# Fitting a nanobody to a molybdenum cofactor carrier

How can a binder cover nonpolar side chains without stranding the polar groups beside them? This site on a molybdenum cofactor carrier mixes phenylalanine, valine and proline with charges, amides and backbone groups that need partners once water is displaced.

The target sequence is: MAVIKIISGGQTGIDQLALKVARELGIETGGVTPKGFLTEDGPAPWLADYGLIDDSSPNYPPRTRRNVVDSDATVWFGSTDSSGFKLTKNCCVSAKKPFVANPNAIELENWIKNFQVNVLNVAGNRASKLSSVGKYQAQNALTLALIN

The starting nanobody is: QVQLVESGGGVVQPGRSLRLSCAASGSVSSIYVMGWYRQAPGKQRELVASIIVRSGRINYADSVKGRFTISRDNSKNTMYLQMNSLKPEDTAVYYCYAFSEDWIYLIPRSDSPYWGQGTQVTVSS

The two are predicted to dock like this:
């Protein structure tokens, strides 16, 4: 009962943090980006080395929906009053897939176990919206929940 | 609201079998996942097995793989745990649990699953 794959949208901030944490822990990575591997910092073709593919659409909502659908469950880190949060949550509701926001490590580990999460979609704030404290808290929760 | 009632516990010798039942009632159509936890004296409650209702996907704790089988009868809203080749270390109170679909869209992290009252399984010679 463990996560075997981490996916994200490839955006700066939480999305990329999740891929790096997973790589360090030896967990397979993947996900879908907007067309051209777009991020807030421009194209990031290095995301293909993490197993990400780009969508046919340059827009964020289609790839957000694909990542929710392609996963067992979604975790969000960051502010919950953003349009990204609302979109991600709405995708999870529509797909009838588990969703949790801002868990600590113990909460995340238990949630993963209770909902049989093997493919975990990680979403959250992009780098320009993410504080150093928020980044550390997300990194800590992911690292400690996934190491087991 | 979901009510869960376990049955089938008892005292058995090592190597024998038991079958636990968990009957669900109330808002049963809203159940997303069901399963079994167990708690031995002086130990933390541990997940034994679970089943995702819609897909039928099953997961087991490593300690019970190959010996225990979870199954579900949708017509009776009843879940079973067939426990074969029982060992003294399987001695515990076994709890049925369920998460409803309301839980799968959580912002607050404090909600608990529905729990049954537990049934004792004792494996001793």
């Amino acid at each position: 009962m463990a996560v075997i794959k981490i996916i994200s949208g490839g955006q700066t901030g939480i999305d990329q943090l999740a891929l790096k944490v997973a790589r360090e822990l030896g967990i397979e990575t993947g996900g879908v980006t907007p067309k051209g591997f777009l991020t807030e910092d421009g194209p990031a073709p290095w995301l293909a080395d993490y197993g990400l593919i780009d969508d046919s659409s340059p827009n964020y909502p289609p790839r957000t929906r694909r990542n929710v659908v392609d996963s067992d469950a979604t975790v969000w880190f960051g502010s919950t009053d953003s349009s990204g949060f609302k979109l991600t949550k709405n995708c999870c509701v529509s797909a009838k897939k588990p969703f949790v926001a801002n868990p600590n490590a113990i909460e995340l580990e238990n949630w993963i176990k209770n909902f049989q999460v093997n493919v975990l979609n990680v979403a959250g704030n992009r780098a320009s919206k993410l504080s150093s404290v928020g980044k550390y808290q997300a990194q800590n929760a992911l690292t400690l929940a996934l190491i087991n | 609201q979901v009510q869960l009632v376990e049955s089938g516990g008892g005292v058995v010798q090592p190597g024998r079998s038991l079958r636990l039942s968990c009957a669900a009632s109330g808002s049963v159509s809203s159940i997303y996942v069901m399963g079994w936890y167990r708690q031995a004296p002086g130990k933390q409650r541990e997940l034994v097995a679970s089943i995702i209702v819609r897909s039928g996907r099953i997961n087991y704790a490593d300690s019970v793989k190959g010996r225990f089988t979870i199954s579900r009868d949708n017509s009776k809203n009843t879940m079973y745990l067939q426990m074969n080749s029982l060992k003294p270390e399987d001695t515990a109170v076994y709890y049925c649990y369920a998460f409803s679909e309301d839980w799968i869209y959580l912002i607050p992290r404090s909600d608990s699953p529905y729990w049954g009252q537990g049934t004792q399984v004792t494996v001793s010679s």

All structures here are computed, and outcomes reflect predicted interface quality rather than measured affinity. Numbering is sequential along each chain, not by an antibody scheme. Each variant edits the binder and is compared with the reference, the best design so far.

## CDR2 and the target's glutamine

How does Ile52 to Leu in CDR2 fare together with Trp103 to Ser in CDR3?

The variant ranks better and becomes the reference. Leucine rests against target Gln116, as isoleucine did, and neither residue at 103 makes a lasting contact. Binder Leu47 and Asn59 lose touch with target Met1. These contacts do not explain the gain.

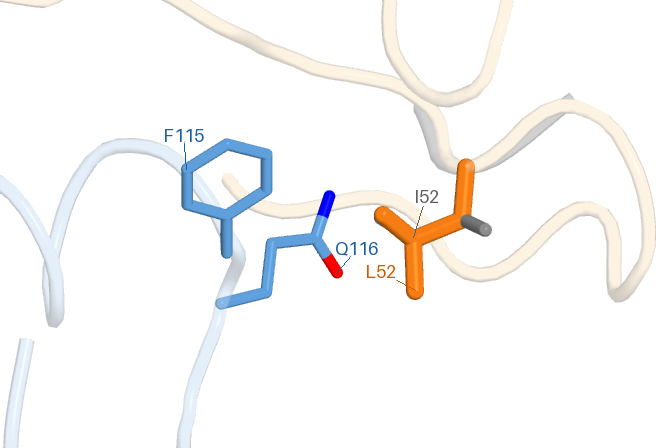
Ile52 to Leu beside target Phe115 and Gln116, with the old side chain gray, the new one orange and target residues blue. Dashes in these pictures mark polar contacts in a single prediction; the text follows the consensus of the predictions, so the two can differ.

## The loops around the target's strand

What follows from Tyr32 to Ile in CDR1 with Ile107 to Val in CDR3?

The predicted effect is strongly negative, and both edits are dropped. Tyr32 lies against target Pro98 and Phe115 in the reference, where Ile107 has no steady partner. The variant cannot be placed reliably, leaving the cause unresolved.

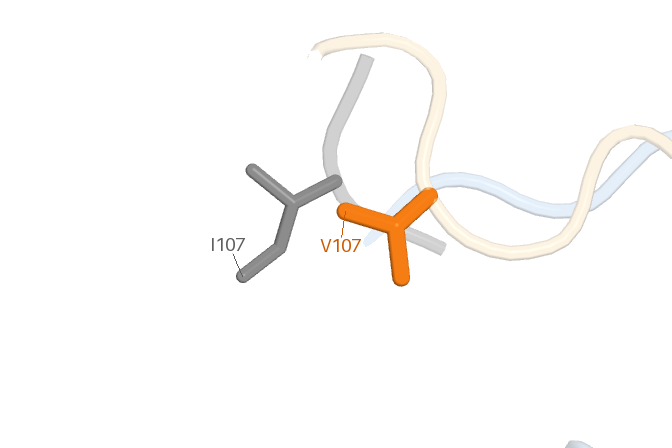
Ile107 to Val, with no target residue close enough to draw.

What happens when CDR3 takes Glu101 to Asn and Tyr105 to Gln?

This is a far poorer predicted binder, so the reference stays. Glu101 forms a salt bridge with target Lys96, and Tyr105 covers Cys92 and Val93 on a target helix. Amides offer neither the charge nor the broad nonpolar face, which may explain why no convincing pose emerges.

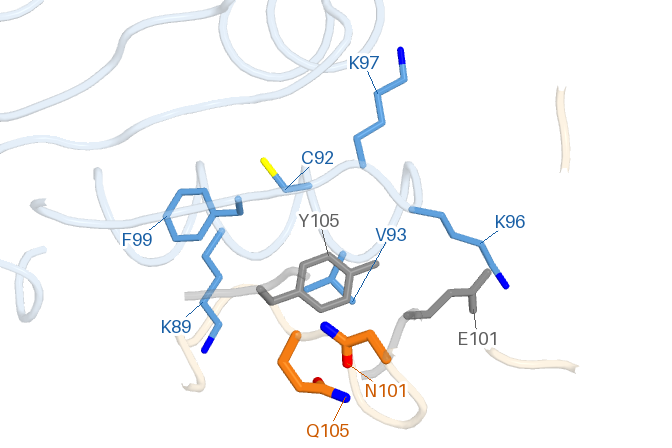
Tyr105 to Gln and Glu101 to Asn, laid onto the earlier pose near target Cys92, Val93 and Lys96.

Where do Ile58 to Thr in CDR2 and Ile104 to Glu in CDR3 leave the design?

It ranks far worse, with an uncertain pose, and is discarded. Ile58 only grazes target Gln116, whereas Ile104 sits against target Pro98 and Phe115 and hydrogen-bonds, backbone to backbone, with target Phe99. Burying a carboxylate there is plausibly the greater cost.

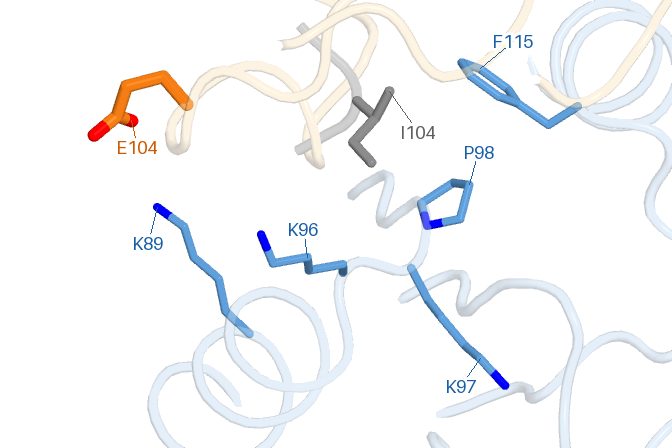
Ile104 to Glu, laid onto the earlier pose near target Pro98 and Phe115.

What is the effect of Arg57 to His in CDR2 with Leu106 to Trp in CDR3?

The pair is predicted to weaken binding greatly and is not kept. Arg57 makes a salt bridge with target Asp72 and hydrogen-bonds to target Gln116. Leu106 touches target Lys89 and pairs with the backbone of target Phe99. Histidine may lack reach and charge, or tryptophan may crowd the strand, but there is no dependable pose to decide.

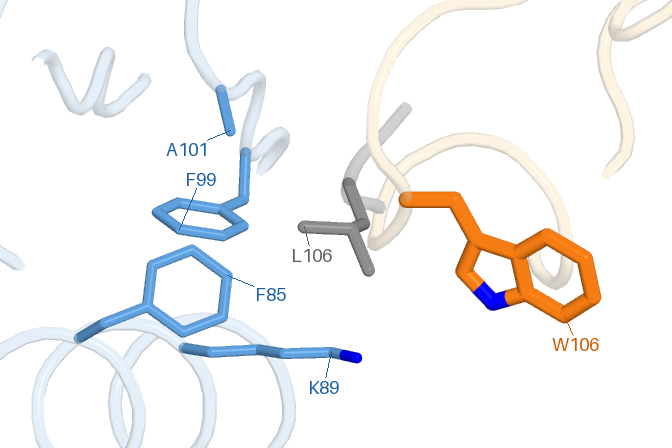
Leu106 to Trp among target Phe85, Lys89, Phe99 and Ala101.

## The target's helices

How does the design respond to Asn59 to Trp in CDR2 and Pro108 to Lys in CDR3?

It ranks far better, and both edits carry forward. Asn59 met only target Gln116, while tryptophan also spans target Met1 and Lys113. Binder Leu47 and Ser50 gain contact with target Asn114, Ser50 hydrogen-bonding to its backbone, although binder Arg57 loses a hydrogen bond to Gln116. Position 108 has no stable contact either way, so the broad indole ring is the likelier contributor, though it is not tested alone.

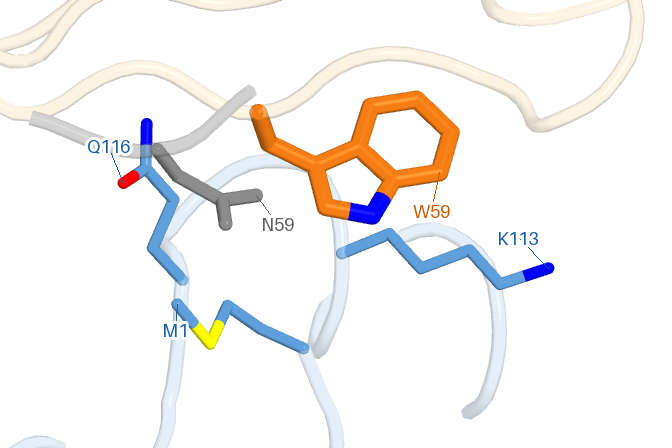
Asn59 to Trp beside target Met1, Lys113 and Gln116.

What comes of pairing Val33 to His in CDR1 with Tyr105 to Gln?

A much poorer predicted binder results, and the reference stands. Val33 touches target Phe115, and Tyr105 covers target Cys92 and Val93. Both edits bring polar groups to nonpolar patches, a possible reason the variant finds no reliable placement.

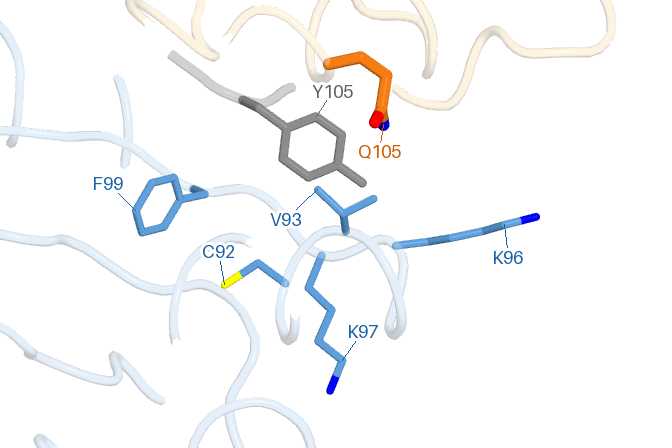
Tyr105 to Gln, laid onto the earlier pose near target Cys92 and Val93.

How does Trp59 to Asn fare alongside Arg109 to Ser in CDR3?

The variant ranks far worse and is set aside. Asparagine gives up target Lys113, binder Leu47 and Ser50 lose target Asn114, and serine cannot replace arginine's salt bridge with target Glu107. Lost packing and lost charge pairing may both matter.

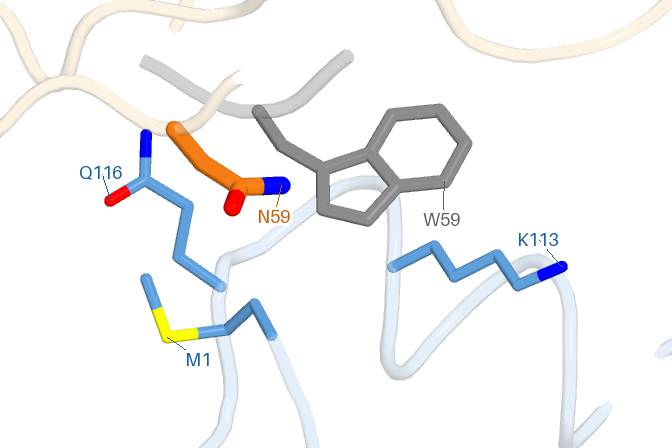
Trp59 to Asn beside target Met1, Lys113 and Gln116.

What if the binder's CDR3 takes Phe99 to Ile and Arg109 to Thr?

Predicted binding weakens sharply, so neither edit stays. Isoleucine still meets target Asn114 and Phe115, but with less surface than a ring offers. Threonine reaches target Glu107 through a hydrogen bond instead of a salt bridge, and binder Leu47 and Ser50 again lose Asn114. New bonds from binder Arg57 to target Asp72 and Gln116 apparently do not compensate.

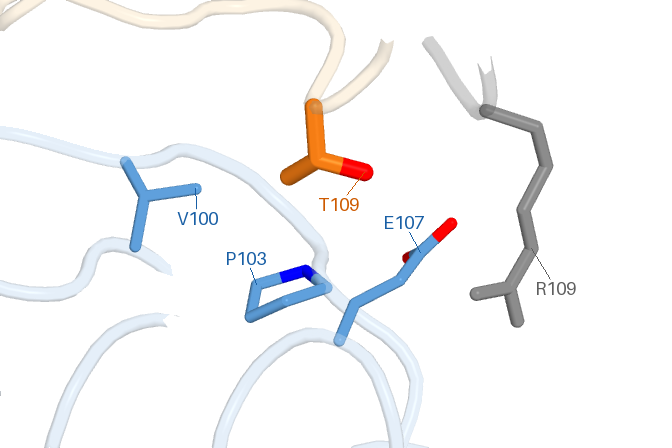
Arg109 to Thr near target Val100, Pro103 and Glu107, with the old binder laid onto the new pose.

What do Glu101 to Asp and Tyr105 to Leu do together?

Their predicted effect is strongly negative, and the reference is unchanged. Glu101 now only brushes target Lys96, while Tyr105 still covers target Cys92 and Val93. Nonpolar character alone may be insufficient at 105, although the paired edit and the lack of a trustworthy pose leave this open.

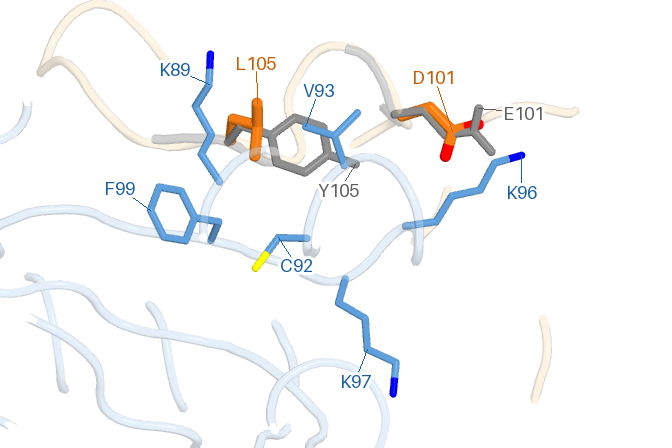
Tyr105 to Leu and Glu101 to Asp near target Cys92, Val93 and Lys96.

## The strand and its flanks

How does Tyr32 to Thr fare with Tyr97 to Gln in CDR3?

This is a better predicted binder and the new reference. Threonine gives up tyrosine's contacts with target Pro98 and Phe115, so that ring is dispensable here. Gln97 keeps a hydrogen bond to target Asn114 without tyrosine's packing, and binder Ser50 loses a hydrogen bond to target Gln116. An amide suits an asparagine partner, but the contacts do not account for the improvement.

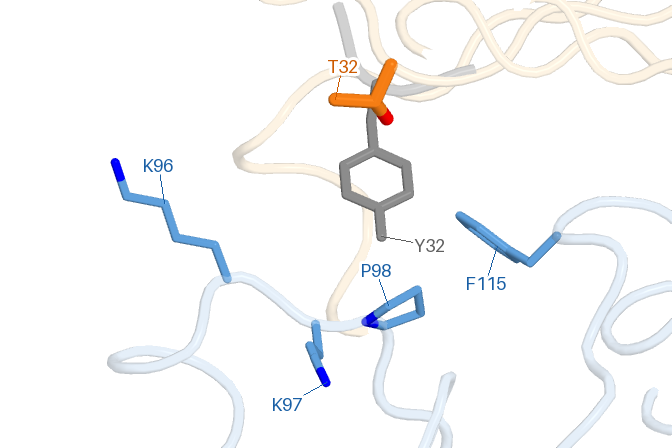
Tyr32 to Thr near target Pro98 and Phe115.

What results from Ile58 to Thr with Ile107 to Pro?

The variant ranks far worse and is dropped. Position 58 skims target Gln116 either way. Ile107, by now nestled against target Phe85, Lys89 and Phe99, gives way to a proline that only grazes target Ala101, Asn102 and Glu107. Binder Ile104 gains packing against target Phe99 but loses its backbone bond there, along with target Lys97 and Pro98. Proline's rigidity probably shifts the loop along the strand.

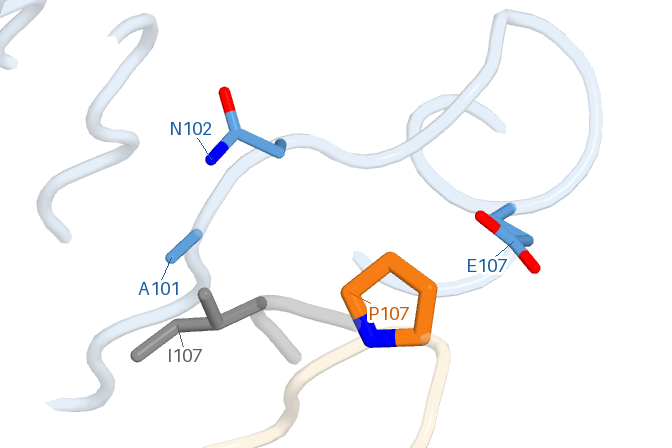
Ile107 to Pro near target Ala101, Asn102 and Glu107, with the old binder laid onto the new pose.

How do Trp59 to Met and Ile104 to Phe change the prediction?

They are predicted to weaken binding greatly, and neither is retained. Trp59 covers target Lys113 and Gln116, while Ile104 fits against target Lys97, Pro98 and Phe115. Both replacements are nonpolar, yet no credible pose appears, suggesting that shape matters too.

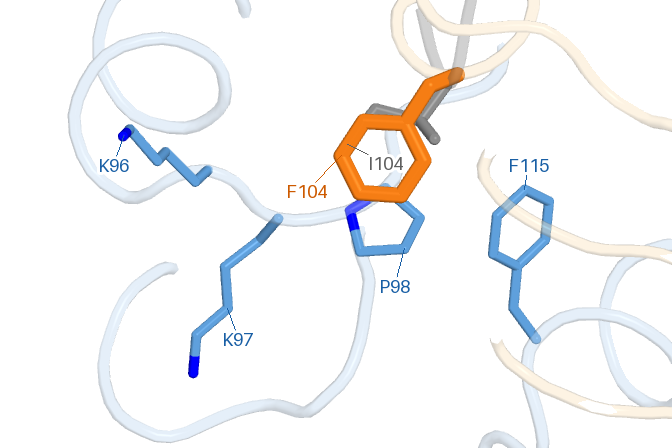
Ile104 to Phe among target Lys97, Pro98 and Phe115.

## Around target Phe115 and Gln116

What is the outcome of Val33 to His with Arg57 to Thr?

The variant ranks worse, so the reference holds. Histidine keeps valine's contact with target Phe115. Threonine retains the backbone hydrogen bond to target Gln116 but loses arginine's side-chain bond and packing, perhaps for lack of length. Binder Ser50 trades the backbone of target Asn114 for that of Lys113 and gains a bond to Gln116.

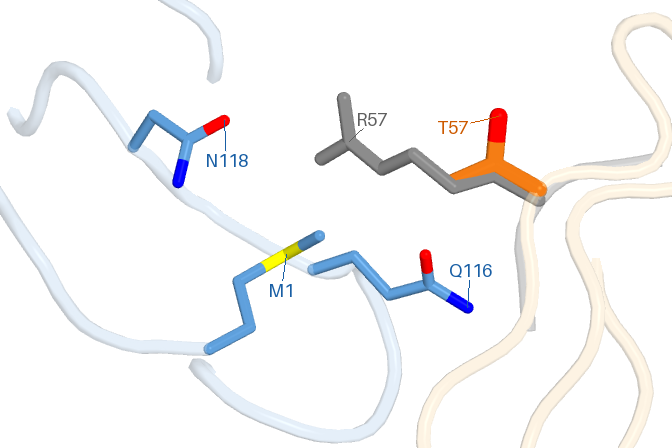
Arg57 to Thr near target Met1, Gln116 and Asn118.

How does CDR2 respond to Leu52 to Gln and Arg57 to Leu?

The predicted effect is strongly negative, and the edits are discarded. Gln52 exchanges packing against target Phe115 and Gln116 for a hydrogen bond to the Phe115 backbone. Leu57 keeps only the backbone bond to Gln116, and binder Ser50 loses its bond to target Asn114. Polar and nonpolar side chains seem poorly matched to these positions when swapped this way.

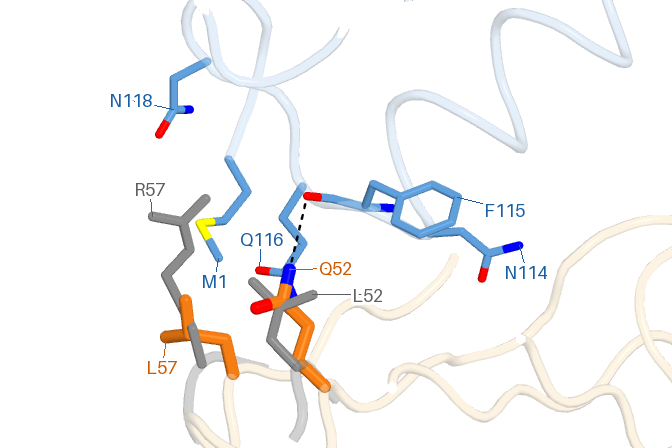
Arg57 to Leu and Leu52 to Gln near target Asn114, Phe115 and Gln116.

## The whole interface

The best design ranks far better than the start and has a confidently predicted interface. It carries Tyr32 to Thr, Ile52 to Leu, Asn59 to Trp, Tyr97 to Gln, Trp103 to Ser and Pro108 to Lys.

Its sequence is: QVQLVESGGGVVQPGRSLRLSCAASGSVSSITVMGWYRQAPGKQRELVASILVRSGRIWYADSVKGRFTISRDNSKNTMYLQMNSLKPEDTAVYYCQAFSEDSIYLIKRSDSPYWGQGTQVTVSS

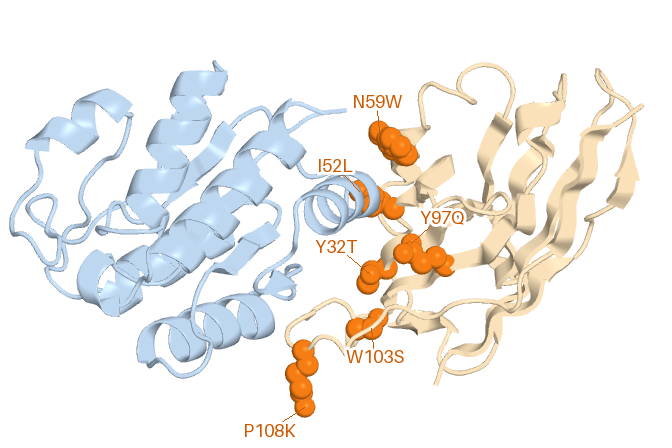
The final complex, with the target pale blue, the binder pale orange and side chains that differ from the start as orange spheres.

Because edits come in pairs, individual preferences remain inferences. Along target Lys113 to Gln116, the predictions favor a binder with a broad aromatic at 59, leucine at 52, phenylalanine at 99 and a long hydrogen-bond donor at 57. Binder Tyr37, Ser50 and Gln97 supply polar partners for target Asn114.

At the target strand, they favor backbone pairing through binder Ile104 and Leu106. Binder Tyr105 and Ile107 cover the neighboring helical surface, and a positive charge at 109 meets target Glu107.

Variants rank lower when the binder has charge or a ring at 104, extra bulk at 106 or proline at 107, or when it loses the ring at 59 or 105 or the arginine at 57 or 109.